A methionine near the C-terminus of the target, an aspartyl protease from a Deltaproteobacteria bacterium, lay between two helices of the starting design, a 94-residue minibinder. The labels better and worse below rest on computed structures and predicted outcomes, with nothing measured.

Target sequence: MGMTEVPVRVVNLADASRLAEVDLVVDSGAIYSVVPGGVLRRIGVEPHEVQTFDLAYGESVRSSVGDVRYEVADRSGAAPVIFGRRGDASLLGVVTRLRLDPLRRLLRPLRLMIA

Starting binder: SMTFAEERAEFARNLKIVQESLVEVRPLIEEPEDLKERQKQVKEAKKIAKLFKKAKTPKAFKKVKKAFRKLILRFMKLLKKLMKEEEKKEAENQ

In silico complex, binder last:
Amino acid sequence: MGMTEVPVRVVNLADASRLAEVDLVVDSGAIYSVVPGGVLRRIGVEPHEVQTFDLAYGESVRSSVGDVRYEVADRSGAAPVIFGRRGDASLLGVVTRLRLDPLRRLLRPLRLMIA
Amino acid sequence: SMTFAEERAEFARNLKIVQESLVEVRPLIEEPEDLKERQKQVKEAKKIAKLFKKAKTPKAFKKVKKAFRKLILRFMKLLKKLMKEEEKKEAENQ
Repeated sequence: MGMTEVPVRVVNLADASRLAEVDLVVDSGAIYSVVPGGVLRRIGVEPHEVQTFDLAYGESVRSSVGDVRYEVADRSGAAPVIFGRRGDASLLGVVTRLRLDPLRRLLRPLRLMIA
Repeated sequence: SMTFAEERAEFARNLKIVQESLVEVRPLIEEPEDLKERQKQVKEAKKIAKLFKKAKTPKAFKKVKKAFRKLILRFMKLLKKLMKEEEKKEAENQ
């Protein structure tokens, strides 16, 4: 239920000084995150391939894919990114797993304290 | 076995970890009710820190440790709730 937008820092893997902050909608069903292509090009991210993504009713769309470093809250990591086209939703597919990882890290020492 | 001084040092380290963790969890909370609960826990942690400074005997320290254990259990309950909510969202989006 409900759409959650989170601020995400998207960082060029080759040059950490080139970065942008974007608001992405958390979508735990999405494997890849989608960031506006213009933002990615502005910070110097290069697509390394084009992938075909299947849509409903047998339709397909081709999208450019690159890699970036995501920084969300106190978590960061490199992962693929889809270059979003005009009108595409801006989605954070990896963030659901990133939220569980910080929550697990917070829980572990507490378990030790009461053991 | 630990000396009283060693137990106090361990408690101080654990209290610091809990207080830092309460700060770190804030951006991971979406619901207003859970934000209110977290804030109550922040206040309780501060109260425990003040009581700890005053607890110079093992008897007084035992009472502070009891209060801290209750806070830890409350915080763990909040974290588990947040984890279940994230797992539910993931399942619904498949």

That methionine, target M113, met N14, I17 and V18 of binder helix 1 and I72 of helix 3. Further along helix 3, F75, M76, L79, L82 and M83 covered a leucine-rich stretch of the target comprising L100, L103, L106, L107 and L110. All mutations were in the binder, and each variant was compared with the parent sequence, the leading design at that point.

## Variant 1: positions 28 and 86

What L28W and E86D did, basically, was boost predicted binding by a large margin. In helix 1, L28 had reached only target P102 and L103. As the pose shifted, W28 added target V6, V26, L92 and R97, with a backbone hydrogen bond to R97. In helix 3, D86 traded the glutamate's contacts with target R99 and L100 for L98 and a salt bridge to R97. A broad ring among aliphatic side chains and an acid beside an arginine both plausibly helped. Both mutations were carried forward.

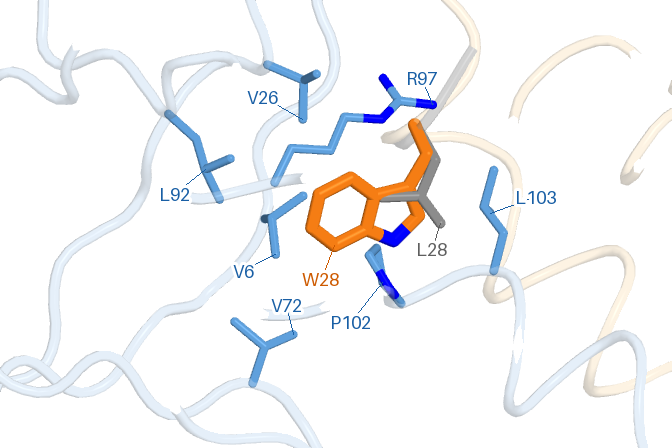
L28W among target V6, V26, L92, R97, P102 and L103, with the old side chain gray (overlaid on the new pose), the new one orange and the target blue. Only one of the repeated predictions is pictured each time, with dashes for its possible hydrogen bonds; only those that persist from model to model count as bonds in the text.

## Variant 2: positions 17, 20 and 30

Predicted affinity for the I17T, E20A, E30D variant went down sharply. Binder E30, in the loop after helix 1, had hydrogen-bonded to target S28 and formed a salt bridge with R97, whereas D30 here only brushed G2. Binder W28 also lost target V6 and V26. T17 still met target M113, and position 20 had no lasting contact either way. The loss of loop contacts may explain the drop, but no single mutation could be blamed. The parent sequence stayed.

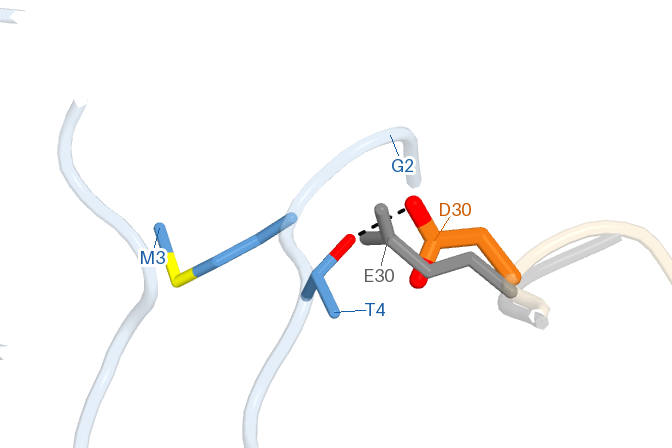
E30D near target G2, M3 and T4, with the old binder overlaid on the new pose.

## Variant 3: positions 25, 47 and 93

V25A, K47R and N93W made predicted binding stronger. At the end of helix 3, N93 had touched target I31, while W93 lay against V95, a nonpolar partner suited to its ring. Binder K89 gained a hydrogen bond to target S28. The smaller A25 only grazed target L106, and position 47 in helix 2 stayed off the interface. Credit could not be divided, and all three entered the parent sequence.

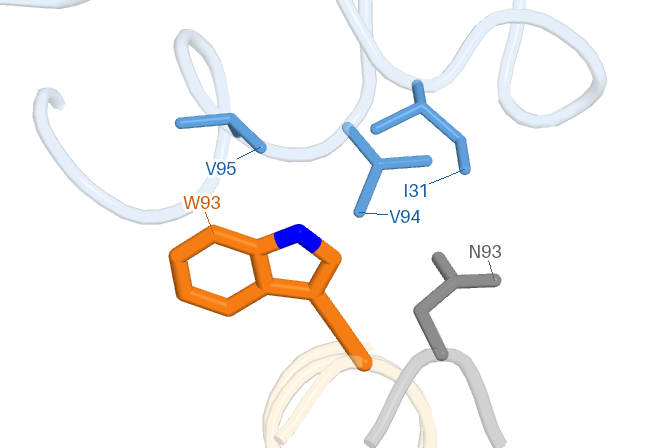
N93W with target I31, V94 and V95.

## Variant 4: positions 26, 28 and 75

The read on R26K, W28L and F75M: probably a large loss in predicted affinity. Binder L28 kept only target P102 and L103, giving up V6, V26, L92 and R97. M75 met target L110 as the phenylalanine had, and K26 lost a faint touch on T4. Shrinking the tryptophan seemed the likeliest cause, and the variant was dropped.

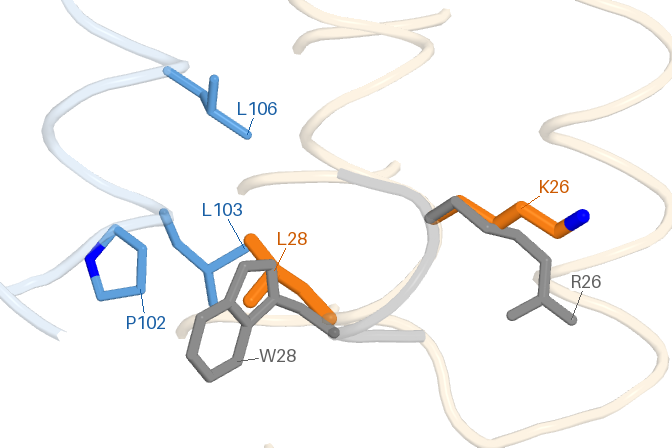
W28L and R26K near target P102, L103 and L106, with the old binder overlaid on the new pose.

## Variant 5: positions 25, 72 and 82

Under A25L, I72N and L82N, predicted binding was far worse, and the binder could not be placed reliably. In helix 3, I72 had covered target L110, M113 and I114, and L82 had met L103. Polar amides would be poor partners for those greasy residues, though extra bulk at 25, beside target L106, may also have mattered. None was kept.

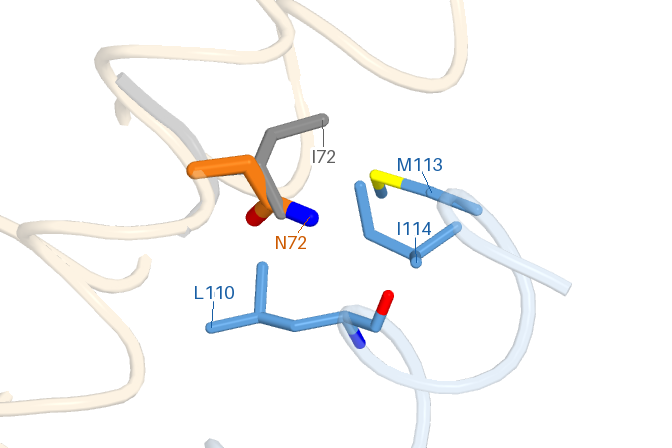
I72N beside target L110, M113 and I114, with the variant overlaid on the earlier pose.

## Variant 6: positions 27, 28 and 83

What P27N, W28L and M83I did was greatly reduce predicted binding. The pose moved: binder N27 exchanged the proline's contacts with target T4 and V6 for a backbone hydrogen bond to R75, and L28 lay by R75, R99, P102 and L103. I83 added target L100 and L107, and new salt bridges formed. These apparently could not replace the tryptophan's contacts and binder E30's hold on target S28. The parent sequence remained.

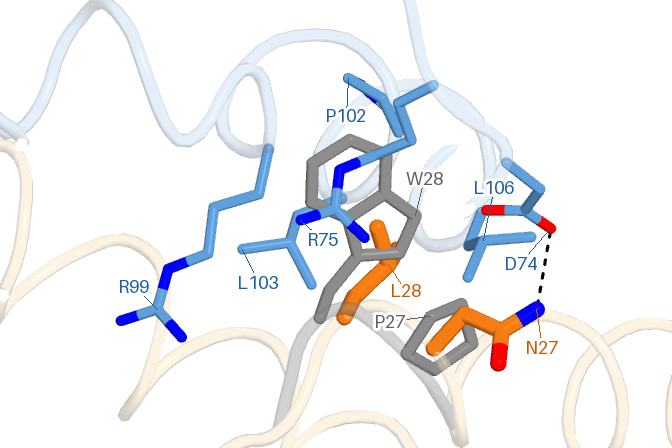
W28L and P27N near target R75, R99, P102 and L103, with the old binder overlaid on the new pose.

## Variant 7: positions 84 and 88

Predicted affinity for the K84A, K88A variant stayed about the same. Neither helix 3 lysine had held on to the target, nor did the alanines, so there was presumably little to gain or lose. The mutations were not adopted.

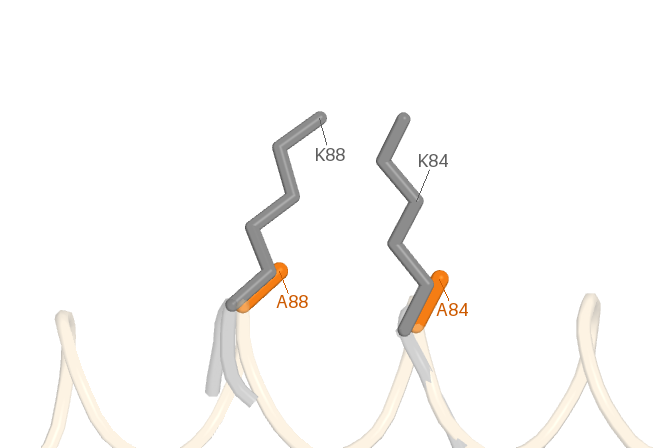
K84A and K88A, with no target residue near enough to draw.

## Variant 8: positions 28, 83 and 90

W28L, M83E and E90A made modelled binding much weaker. Binder L28 again retreated to target P102 and L103. E83 formed a salt bridge with target R104, but gave up methionine's nonpolar contact with L103 and put a negative charge near D101, a likely source of repulsion. A90 no longer reached target L98. Any of these could have contributed, and the set was discarded.

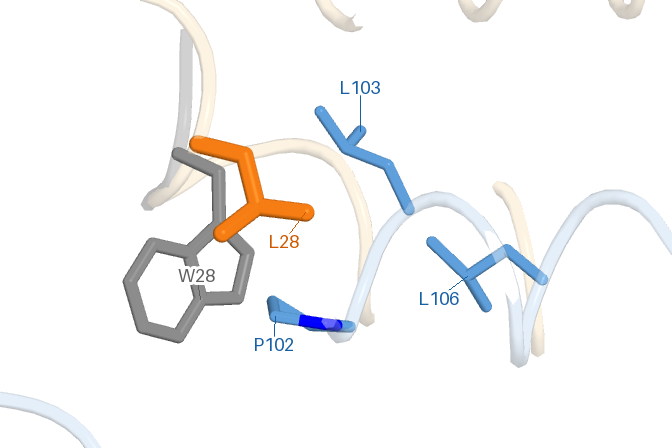
W28L near target P102, L103 and L106, with the old binder overlaid on the new pose.

## Variant 9: positions 26, 75 and 89

The computed verdict on R26E, F75I and K89Q was a large loss in affinity. Binder I75 hardly reached target L110, where the ring had rested, and E26 made no lasting contact. Q89 kept target V94 and hydrogen-bonded to the S28 backbone. Although unmutated, binder W28 lost target V26 and its hydrogen bond to R97, suggesting a disturbance beyond the mutated sites. The parent sequence was retained.

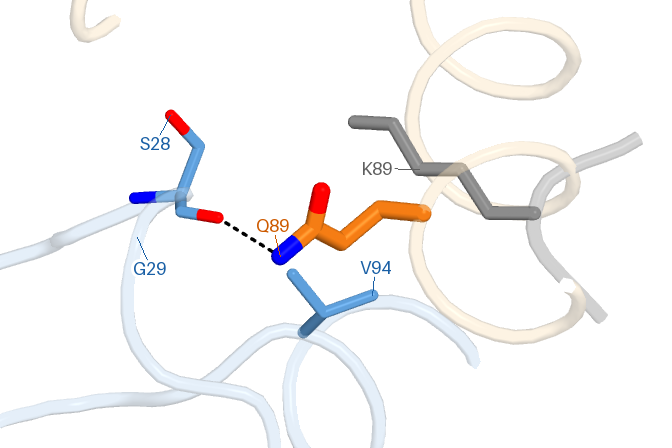
K89Q with target S28, G29 and V94.

## Variant 10: positions 24, 68 and 69

Under E24Y, F68Y and R69L, predicted binding was much worse, with no dependable model of the complex. Binder E24 had paired with target R105 and touched L106, R69 had hydrogen-bonded to the backbone of I114, and F68 had skimmed M113. Tyrosine cannot supply the salt bridge, nor leucine a side-chain hydrogen bond, which may account for the result. Nothing was carried forward.

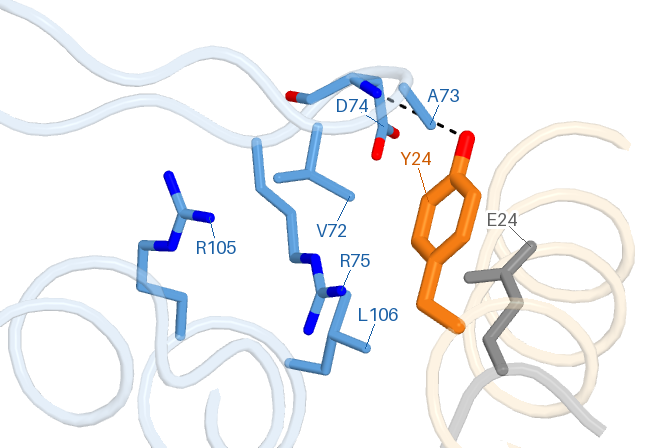
E24Y near target D74, R75, R105 and L106.

## Variant 11: positions 14, 25 and 83

What N14V, A25G and M83F did was cut predicted binding severely, leaving the binder's placement uncertain. Binder N14 had met target M113, and M83 had lain against L103 and R104. Glycine can loosen a helix, and a rigid ring may fit poorly where flexible methionine sat, but these remained guesses. The variant was set aside.

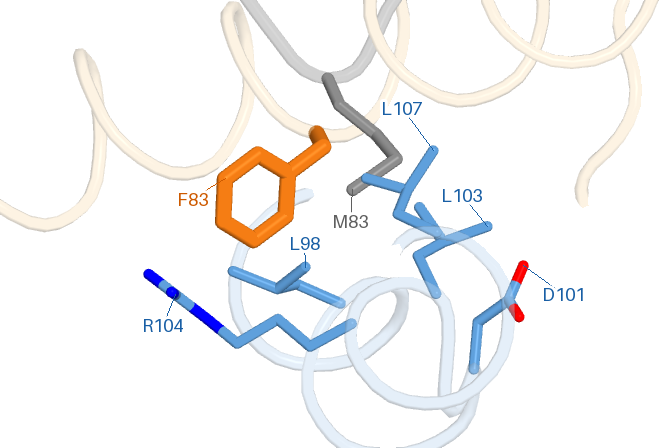
M83F near target L98, D101, L103, R104 and L107.

## Variant 12: positions 24 and 76

Predicted affinity for the E24I, M76L variant fell steeply, and no trustworthy pose emerged. Isoleucine removed the charge that had paired binder E24 with target R105, as tyrosine had in variant 10. M76 had spanned target L107, L110 and R111, which a shorter, branched leucine might not manage. Neither mutation was kept.

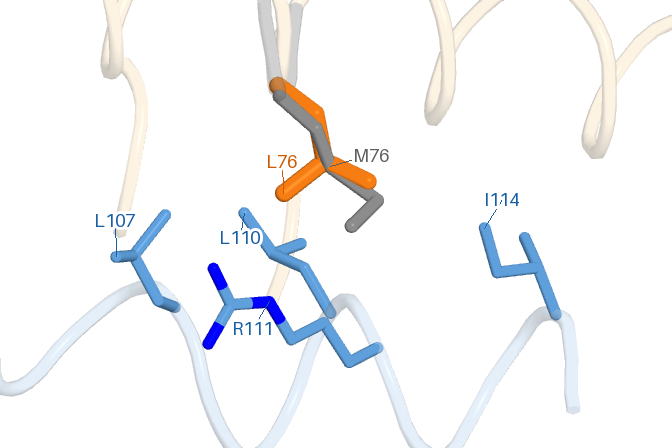
M76L with target L107, L110, R111 and I114.

## Variant 13: positions 25, 28 and 83

A25V, W28L and M83I made predicted binding far weaker. Binder V25 restored contact with target L106, and I83 kept L103 and R104. L28 even preserved the backbone hydrogen bond to target R97, but lost V6, V26 and L92. This suggested that the tryptophan's nonpolar reach mattered beyond that bond. The parent sequence stood.

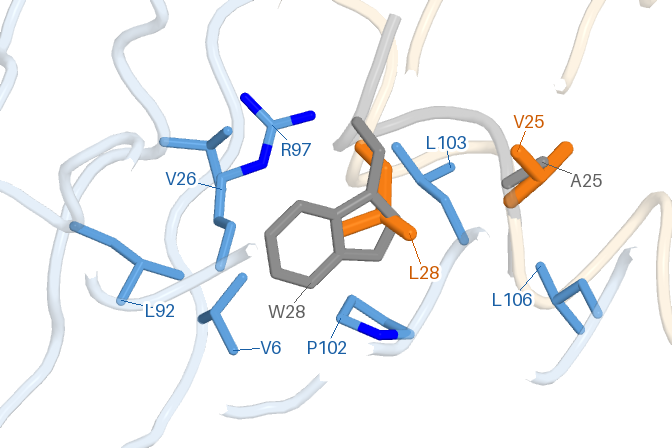
W28L and A25V with target V6, V26, L92, R97, P102, L103 and L106.

## Variant 14: positions 79 and 80

The read on L79F and K80L: probably a large drop in predicted affinity, with no reliable pose to inspect. Binder L79 had nestled among target L103, L106 and L107, where a phenyl ring may have been too bulky. K80 had lain along target L107, and its replacement could have contributed. Both mutations were dropped.

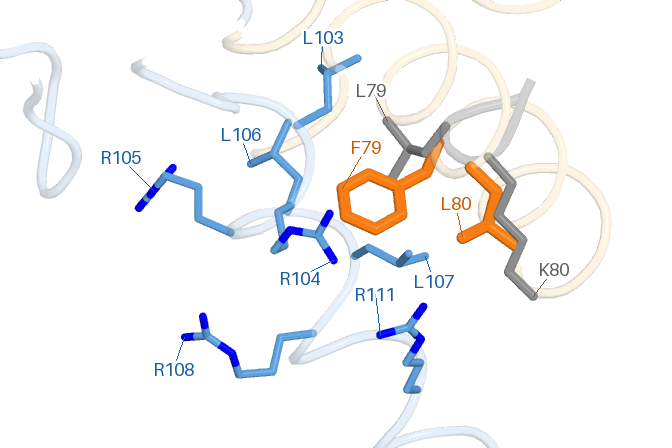
L79F and K80L near target L103, L106, L107 and R111, with the variant overlaid on the earlier pose.

## Variant 15: positions 30, 86 and 93

Under E30D, D86E and W93N, modelled binding was far worse. Binder D30 lost its hold on the target, and E86 only grazed L103, so neither acid paired with target R97. N93 left target V95, and binder W28 lost V6 and V26. This whole end of the interface appeared to loosen, and the parent sequence was unchanged.

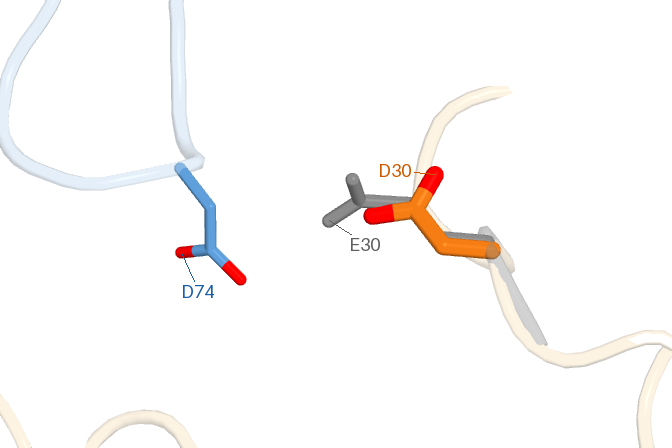
E30D near target D74, with the old binder overlaid on the new pose.

## Variant 16: positions 7, 17 and 30

What E7K, I17T and E30D did was improve predicted binding. This time binder D30 kept the glutamate's hydrogen bonds to target S28 and salt bridge with R97, despite the nearby negative charge of target D27. T17 stayed on target M113, and K7 in helix 1 was off the interface. Binder W28 gained target L100 and lost V26, while D86 gained V94.

I17T and E30D had also appeared in variant 2, so their outcome evidently depended on the surrounding sequence. The contacts did not clearly explain the gain. All three mutations joined the parent sequence.

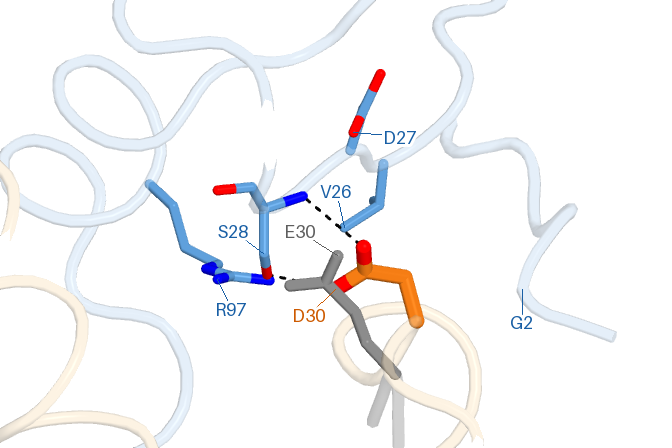
E30D with target V26, D27, S28 and R97.

## Variant 17: positions 44, 80 and 88

Predicted affinity for the E44I, K80I, K88A variant went down a long way. Binder I80 touched target L107 as lysine had, and positions 44 and 88 stayed clear of the target. Elsewhere, binder D30 lost its salt bridge to target R97, and M83 lost L107. The mutated residues' own contacts offered no explanation, and the variant was not kept.

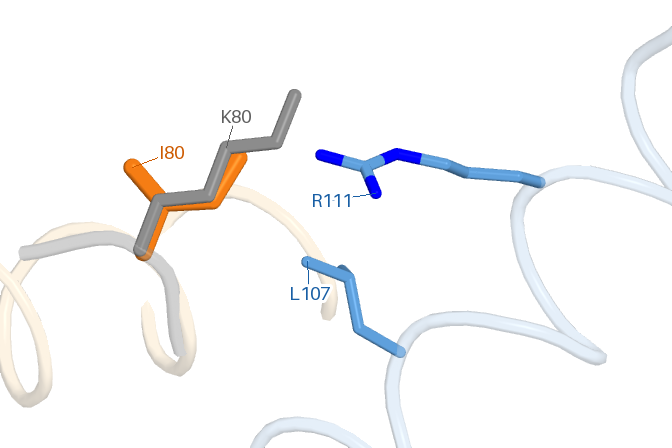
K80I with target L107 and R111.

## Variant 18: positions 25, 26 and 28

A25K, R26H and W28F made computed binding much weaker. Binder F28 retained most of the tryptophan's partners but lost target L103 and the backbone hydrogen bond to R97, and D30's salt bridge to R97 also went. K25 made no lasting contact, and H26 just brushed target V6. A smaller ring may have been insufficient, though lysine beside the target's leucines was another suspect. The parent sequence stayed.

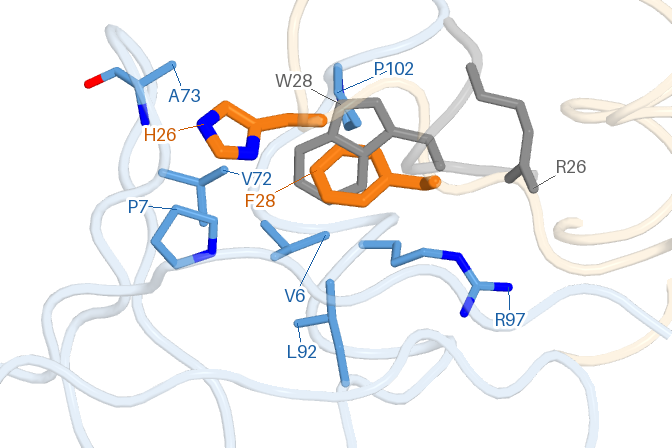
W28F and R26H with target V6, V72, L92, R97 and P102.

## Variant 19: positions 20, 34 and 38

The read on E20A, D34N and R38H: probably a gain in predicted affinity. None of these positions, 20 in helix 1 or 34 and 38 in helix 2, held a contact with the target before or after. Binder L73 newly met target I114, but the contacts otherwise left the gain unexplained. All three were carried forward.

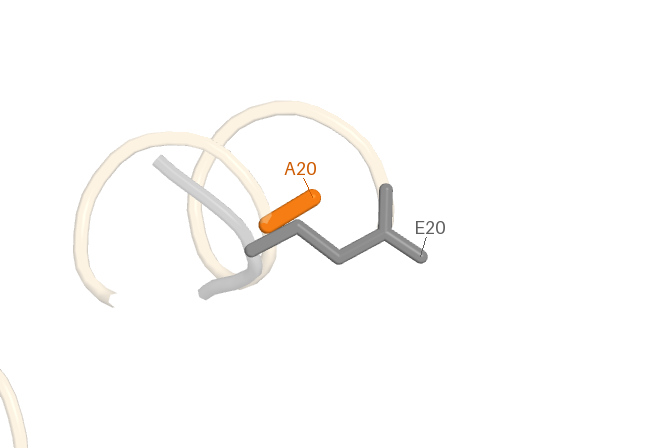
E20A, with no target residue near enough to draw.

## What the predictions favored

Variant 19 was the best design overall, with a confidently modelled interface and far better predicted binding than the start. It carried E7K, I17T, E20A, V25A, L28W, E30D, D34N, R38H, K47R, E86D and N93W.

Final binder: SMTFAEKRAEFARNLKTVQASLVEARPWIDEPENLKEHQKQVKEAKRIAKLFKKAKTPKAFKKVKKAFRKLILRFMKLLKKLMKEDEKKEAEWQ

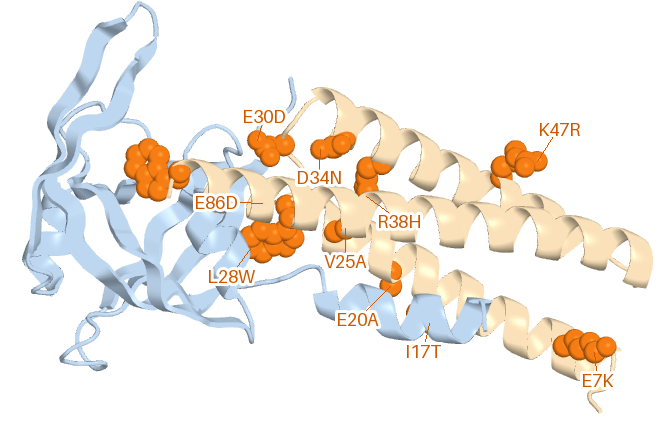
The whole final complex, with the target pale blue, the binder pale orange and side chains that differ from the start shown as orange spheres.

The predictions favored tryptophan at binder position 28, set among target V6, V72, L92, R97, L100, P102 and L103. Every variant with leucine or phenylalanine in its place fared far worse, though always alongside other mutations. Nearby, they favored acids at binder 30 and 86 paired with target R97, with residue 30 also hydrogen-bonding to target S28. Either acid could serve at 30, depending on context. Binder W93 ended up against target I31, Y32 and F53.

Along helix 3, the favored designs kept nonpolar I72, F75, M76, L79, L82 and M83 against the target's surface from L103 to I114, with R69 hydrogen-bonding to the I114 backbone. Binder N14, T17 and V18 covered target M113, and E24 lay by L106. The predictions argued against combinations that put polar residues on this nonpolar face, reshaped its side chains, replaced binder E24 or K80 with hydrophobic residues, or pulled the binder's acids away from target R97.